# Edits to a minibinder against an IS200/IS605 family transposase

A target tyrosine, its ring against one binder helix and its side chain hydrogen-bonded to that helix's backbone, marked the site. Around it lay hydrophobic helices, a strand surface and charged loops. The target was an IS200/IS605 family transposase from Ignavibacteriota, possibly a single domain, and the binder was a three-helix protein of 92 residues. All structures and binding changes came from computational prediction, and none was measured.

Target sequence: MPHSITYIKIHLIFSTKDRKPIISDSYEYKLYNHIKAKFAGDFDSTVEAIGGDKDHIHILFNHSSNYSLRDIVKGIKGESSHWVNENNFINEKFTWQQGYSAFSISKDRAGIVKKYIENQKKHHEKVLFIDEIKRFLKLYGFDEETIEMV

Starting binder: MKKYTFKQLFKLIKVFEKLLNKMQKDAEKVVKKRGLSPSDPSVQEVSNGFKKLFDYLDSISKATTEKEMNNKFYDFLDLLSFLIFLFKDFIQ

Co-folded model of the target and the binder:
Amino acid sequence: MPHSITYIKIHLIFSTKDRKPIISDSYEYKLYNHIKAKFAGDFDSTVEAIGGDKDHIHILFNHSSNYSLRDIVKGIKGESSHWVNENNFINEKFTWQQGYSAFSISKDRAGIVKKYIENQKKHHEKVLFIDEIKRFLKLYGFDEETIEMV
Amino acid sequence: MKKYTFKQLFKLIKVFEKLLNKMQKDAEKVVKKRGLSPSDPSVQEVSNGFKKLFDYLDSISKATTEKEMNNKFYDFLDLLSFLIFLFKDFIQ
């Protein structure tokens, strides 16, 4: 029986080791569904959205007061990498990069963050987010030499 | 993906520090113009986003190898992409 009642939404981000592009379209959805099931089954935490690209993953989830964020992230990363390797989805060892980023998300912002995460799956080229960053540099008056460095 | 030298990465850290400062000033202008409370959830989300990105930039400068520093820089760009998303929604 939990000793507290909480309402906490977390936007979690983590990357493959060395940002290797090893999350291929061929098994991406299987990986996402597996992770979603493990959040719920192992950590009493509901995933609202999951997405990403070939080298990273975004997860919006409802955080259970029964588990620390650190324990959840450690468990999910360890279990999911083991699962990918055991299923031979790729010809090399699958490893997550050490570390993660997490943002708390308010109730009324959850909908737009969910859309942001779901759009990650429609971006097939890394250049798209780099181009947006370059547009922001240009908007804020950085010279072309600086912009081209990125 | 591009691989940057230490020299390029230190320059890029300064570039992005300047960008974050400029964006933060614009966000502050919006808060003032609209009379938003510091406790407004959108203000808190964007403000916390800036704080996190500034802290992350500082952590990049502490990397001990070019490989580590490059990986952290690309993680920063991914976080910045999310901040830009929140920021665009905030300032419209």

Every edit was made in the binder, and each mutant was built on and compared with the running best, initially the starting design.

## The hydrophobic face and neighbouring strands

Introduced together, L12V, L19A, K67A and Y74L were a setback for predicted binding. In helix 1, L19 had reached target L137, Y140 and F142, whereas alanine reached only F142. In helix 3, A67 gave up a salt bridge to target D18. V12 and L74 kept their target partners, M149 and R19. The lost hydrophobic cover and charge pair were both plausible causes.

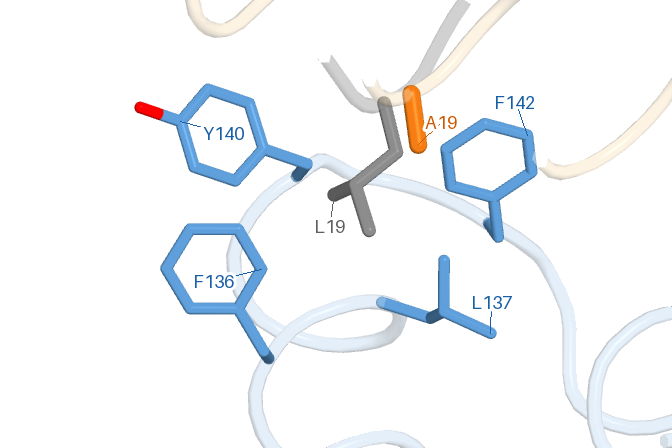
Binder L19A beside target F136, L137, Y140 and F142, with the old side chain gray, the new one orange and target residues blue. Only one of the repeated predictions is pictured each time, with dashes for its possible hydrogen bonds; some don't hold up in repeat predictions, and the text doesn't count them.

With K2W, N71G, L79F and L80F in place, the target was predicted to be engaged worse than by the running best. W2, in the N-terminal loop, lost a hydrogen bond to the target M149 backbone, and G71 lost one to target D18. In helix 3, F79 shifted from target F103 to I13 and S101, while F80 stayed against I133. The larger rings apparently did not make up for the missing polar contacts.

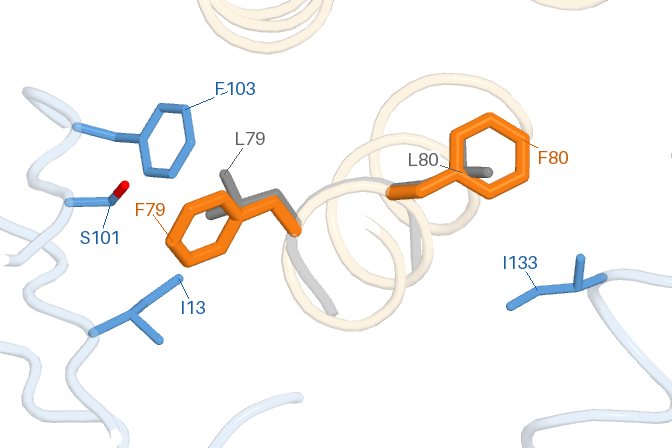
Binder L79F and L80F with target I13, S101, F103 and I133.

Judged by the model, Q8H with K11I was a non-event for binding, and the pair was not retained. Both helix 1 residues lay against target M149, which Q8 had only grazed and K11 had already contacted. This methionine seemed tolerant of different neighbours.

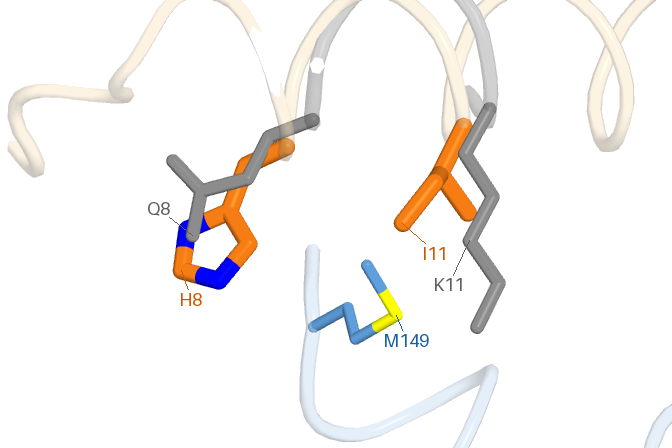
Binder K11I and Q8H beside target M149.

## The polar patch and flanking helices

The mutant carrying F16A, E45K, D75E and D78E was scored, and the predicted verdict was strongly detrimental. A16 left the hydrophobic patch of target I133, L137 and V150. In helix 2, K45 lost the hydrogen bonds to target S106 and the salt bridge to R109, bringing a like charge near that arginine. E75 lost its bonds to target S15 and R19. E78 gained a salt bridge to R19 and hydrogen bonds to target H56 and H58, evidently too little compensation.

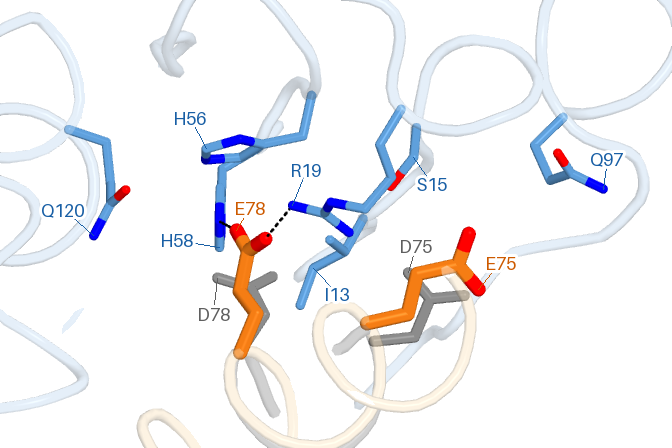
Binder D78E and D75E among target S15, R19, H56, H58 and Q97.

Predicted binding after M23Q, D75P, F85Y and L86I was much weaker. P75 lost the bonds to target S15 and R19, and a proline may also have distorted helix 3. Q23 still met target F136 and Y140, but with a polar amide. Y85 kept target I112 and Y116, and I86 gained contact with R109. Proline was a likely culprit, although its effect was not isolated.

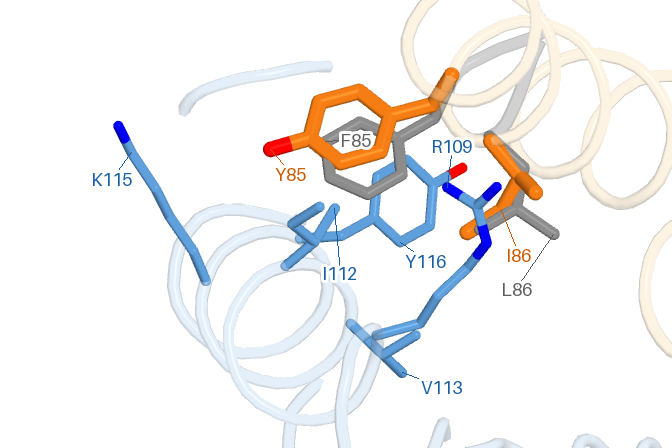
Binder F85Y and L86I near target R109, I112 and Y116.

Made in helix 1, K22V and M23L set predicted binding back. The long lysine had spanned target Y140 and F142, whereas valine reached only Y140. L23 kept target F136 and Y140, but binder F16 lost touch with target L137. Long, unbranched side chains may have fitted these rings better.

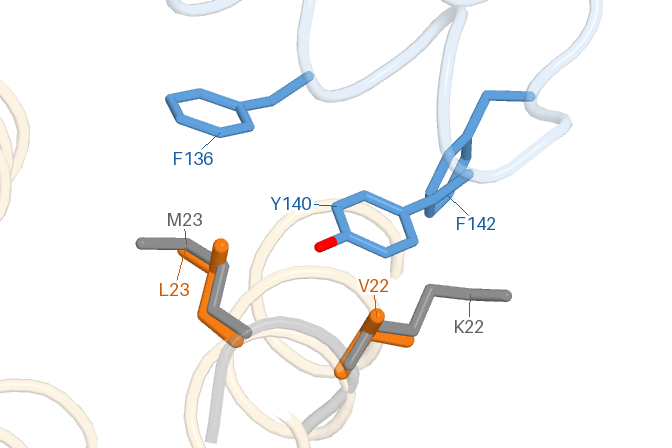
Binder M23L and K22V against target F136, Y140 and F142.

With M1W, L12W, D78Y and D89V, modelled engagement fell below that of the running best. W1 moved from target K126 to R19 and F129, and W12 spread from M149 to T146 and V150. Y78 met target R19, H56 and F129 and hydrogen-bonded to D55. However, V89 lost the salt bridge to target R109, binder E45 lost a hydrogen bond to S106, and binder F16 lost V150. The added bulk may have disturbed existing contacts.

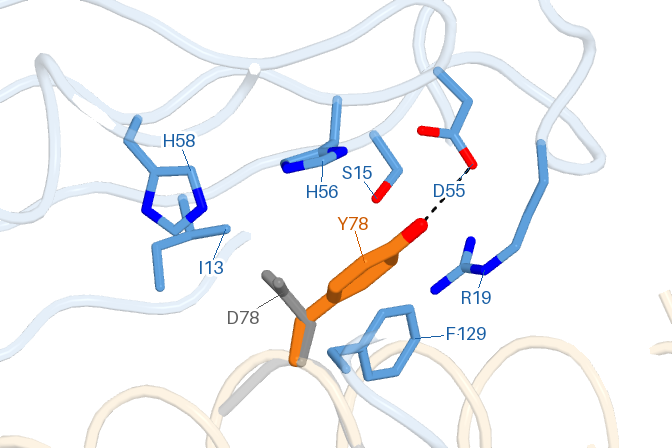
Binder D78Y among target R19, D55, H56 and F129.

On the prediction, Y4L with K52F made little difference to binding and was not carried forward. F52 in helix 2 lay against target F103, as lysine had. L4 lost a hydrogen bond to the target M149 backbone, as did binder K2. Either these changes mattered little or they offset each other.

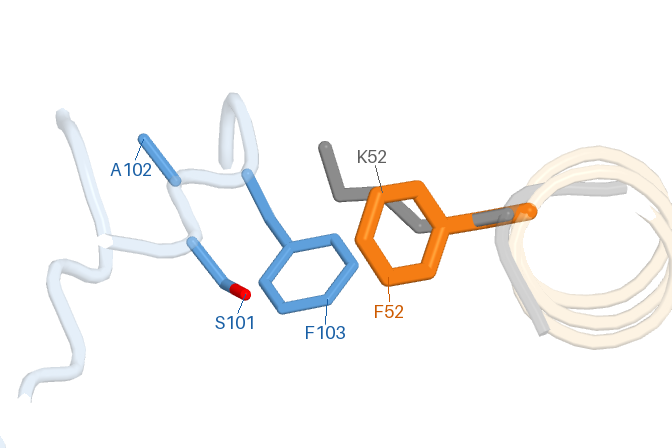
Binder K52F beside target S101, A102 and F103.

Scoring of the P41S, Y74N, D75N and D78I mutant gave a beneficial prediction, and it became the running best. D78 had only skirted target R19, H56 and F129, whereas isoleucine settled against them. N75 kept the hydrogen bond to target S15 without the R19 salt bridge, N74 added a backbone hydrogen bond to R19, and S41 bonded to target D108. Binder E45 lost its hydrogen bonds to S106. Replacing a poorly paired acid with a compact hydrophobic group may have helped, but no edit could be credited alone.

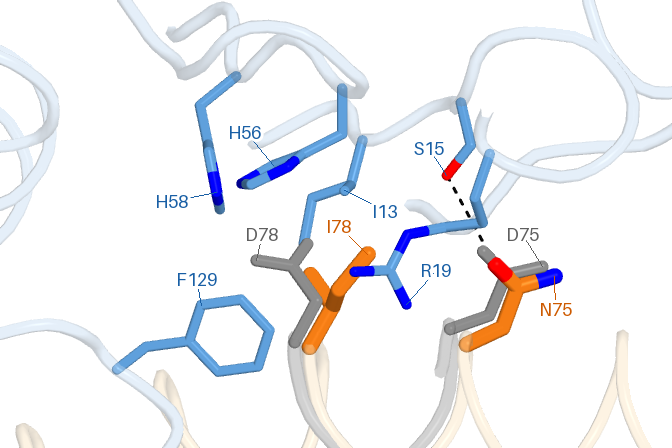
Binder D78I and D75N with target S15, R19, H56 and F129.

## Target Y116 and the adjoining hydrophobic surface

Binding after K52M and F85L was predicted to be stronger, and both edits were carried forward. M52 kept contact with target F103, while L85 kept Y116 but left I112. Binder E45 regained its hydrogen bonds to target S106 and N75 gained one to R19, although S41 lost D108 and I78 lost R19. The smaller residue at 85 may have let the helices seat more comfortably.

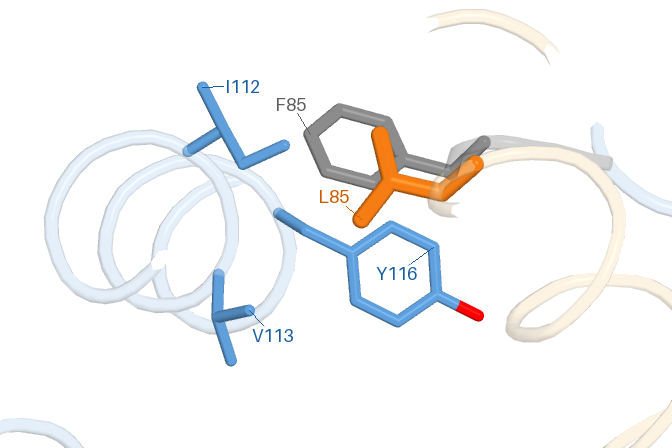
Binder F85L beside target I112, V113 and Y116.

Introduced into this binder, F16R and S42G were a major setback for predicted binding. Arginine lost target I133 and L137 and only brushed V150, and binder L77 and I78 lost contact with I133 and F129, respectively. Position 42 grazed target R109 both before and after. Together with the earlier F16A mutant, this suggested that the patch needed a large, uncharged side chain.

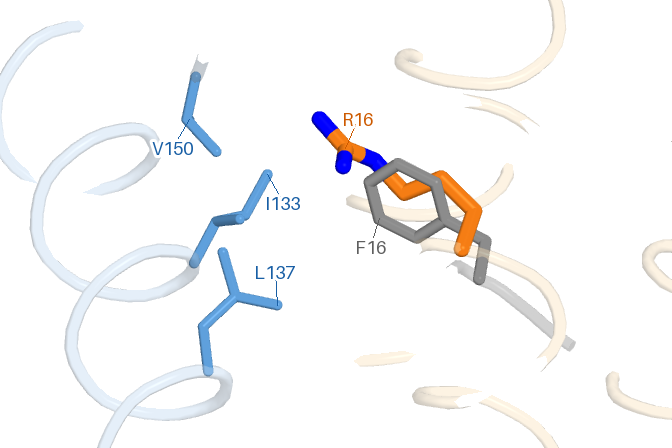
Binder F16R facing target I133, L137 and V150.

With M23Y and L85F in place, computed engagement was far poorer than for the running best. Y23 kept target F136 and Y140, and F85 regained I112. Elsewhere, binder K22 lost target F142, L77 lost I133 and S81 lost its hydrogen bond to Y116. The edited residues' own contacts did not explain the drop, but their rings may have crowded the interface.

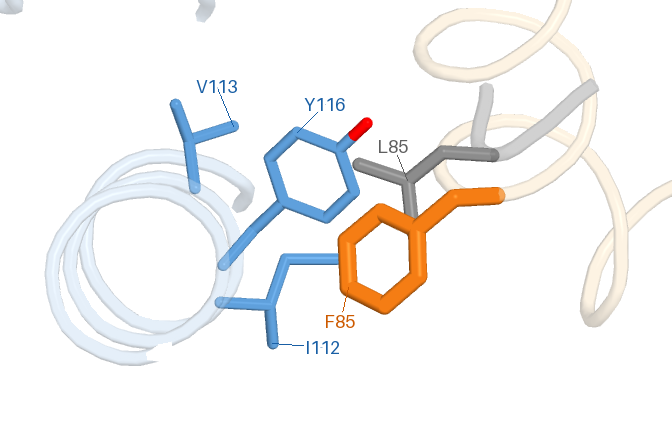
Binder L85F beside target I112, V113 and Y116.

In the model's view, N74Y with S81I was a loss for binding. Y74 touched target R19 and K126 but lacked the backbone hydrogen bond to R19. I81 contacted target Y116, F129, E132 and I133 at the expense of serine's hydrogen bond to Y116. A branched side chain may have been too large for this spot on helix 3.

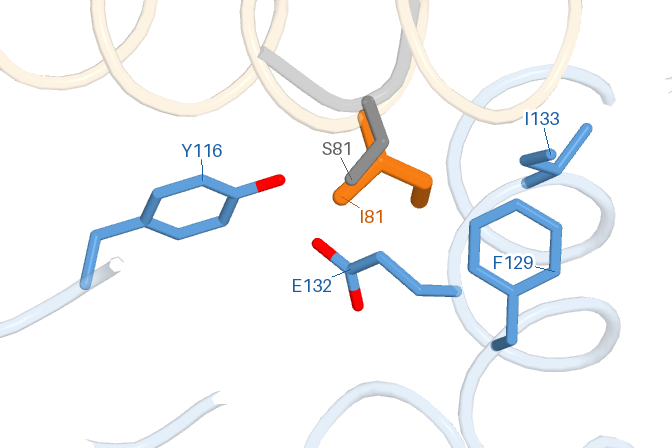
Binder S81I among target Y116, F129, E132 and I133.

## The edge at target S106 and R109

The E45R and K67A mutant was assessed, with a strongly detrimental predicted result. R45 lost the hydrogen bonds to target S106 and the salt bridge to R109, while A67 lost the salt bridge to target D18. Binder N71 and N75 also lost hydrogen bonds to D18 and R19. Polar anchors had thus gone from separate parts of the site.

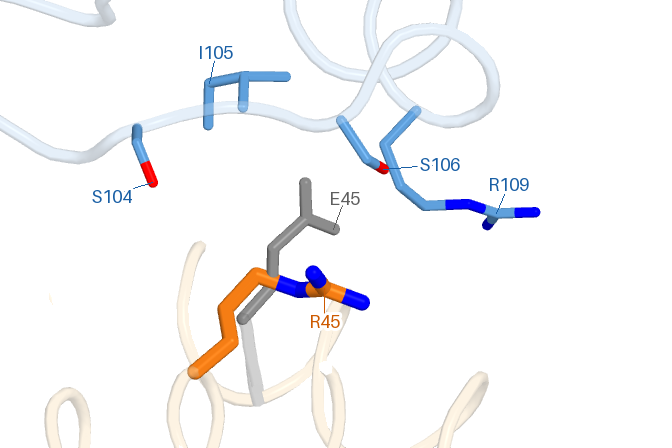
Binder E45R near target S104, I105, S106 and R109.

Modelled binding after K22T, S42T, E45R and M52E was much weaker. The complex could not be placed reliably, so new contacts could not be read. The replaced residues had engaged target Y140 and F142 (K22), S106 and R109 (E45), and F103 (M52). Repulsion between binder R45 and target R109 was one possible contributor.

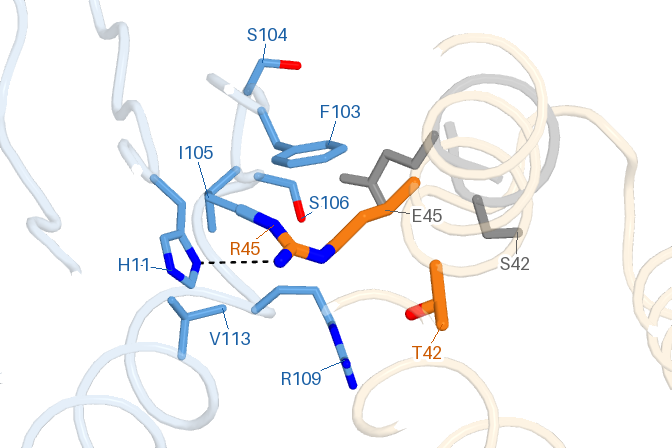
Binder E45R and S42T with target F103, S104, S106 and R109.

Introduced as a pair, K22L and E45F were a large setback for predicted binding. L22, like valine before it, kept target Y140 but lost F142. F45 lay against target R109 but could supply neither the salt bridge nor the hydrogen bonds to S106. Since an uncharged replacement also fared badly, losing glutamate's interactions probably mattered beyond any repulsion.

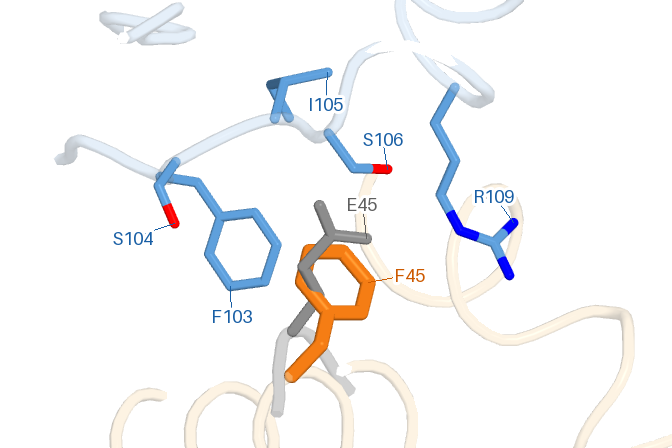
Binder E45F near target F103, S104, S106 and R109.

## Aromatic residues of the target helices

With S81G and F90L in place, the target was predicted to be engaged better, and this mutant became the running best. G81 gave up contact with target F129 and hydrogen-bonded to Y116 through its backbone. F90 had only grazed target R109, and L90 made no lasting contact, while binder Q8 gained target M149. Glycine may have allowed helix 3 a closer approach, consistent with the S81I mutant, though F90L could also have contributed.

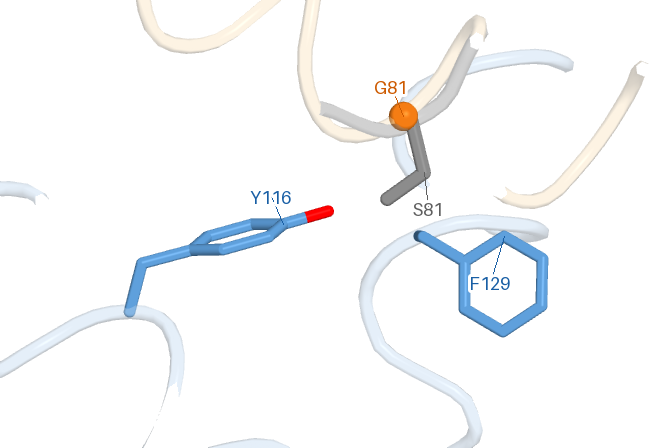
Binder S81G beside target Y116 and F129.

As modelled, the combination of L19F, A27F, S42A and N75D was a loss for binding. F19 added target F136 to leucine's contacts, but binder M23 lost F136 and G81 lost its bond to Y116. D75 kept target S15 and exchanged a hydrogen bond to R19 for a salt bridge. F27 stayed clear of the target, and A42 remained marginal. The ring at 19 may have displaced its neighbours.

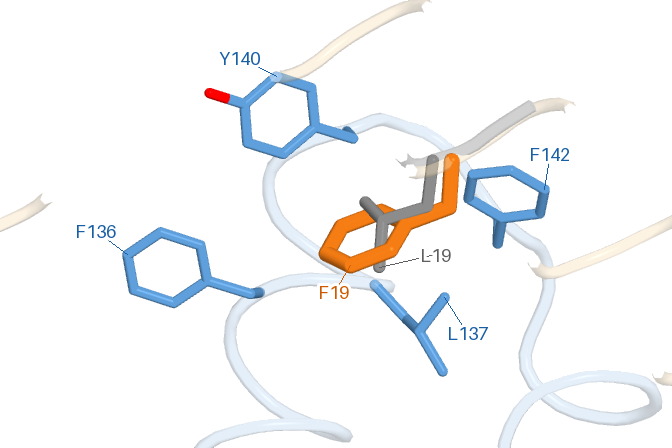
Binder L19F against target F136, L137, Y140 and F142.

## The complex and the target's preferences

The best design carried P41S, K52M, Y74N, D75N, D78I, S81G, F85L and F90L. It was predicted to bind far better than the starting design, with a confidently modelled interface.

Final binder: MKKYTFKQLFKLIKVFEKLLNKMQKDAEKVVKKRGLSPSDSSVQEVSNGFKMLFDYLDSISKATTEKEMNNKFNNFLILLGFLILLFKDLIQ

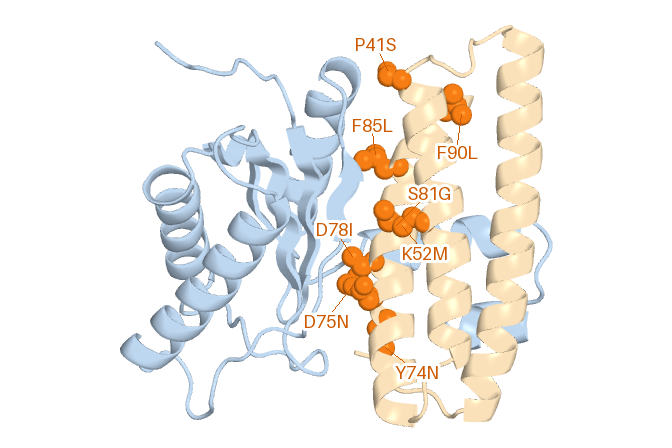
The whole final complex, with the target pale blue, the binder pale orange and side chains that differ from the start as orange spheres.

Because edits came in groups, the preferences at single positions remained inferences. On helix 1, the predictions favored a large hydrophobic residue at F16 against target I133, L137 and V150, leucine at 19, and long, unbranched K22 and M23 along the target's F136, Y140 and F142 rings. On helix 3, they favored compact I78 against target H56 and F129, glycine at 81 and leucine at 85 beside Y116. The unedited binder F82 lay among target H11, F103, I105, V113 and Y116, and L85 again touched I112 in the final model.

At the polar edges, the predictions favored glutamate at binder 45 for target S106 and R109, K67 and N71 for D18, asparagines at 74 and 75 near R19 and S15, and D89 for R109. They disfavored every replacement tried at 45, alanine or arginine at 16, proline at 75, and extra bulk at 19, 23, 81 or 85, even where it added contacts.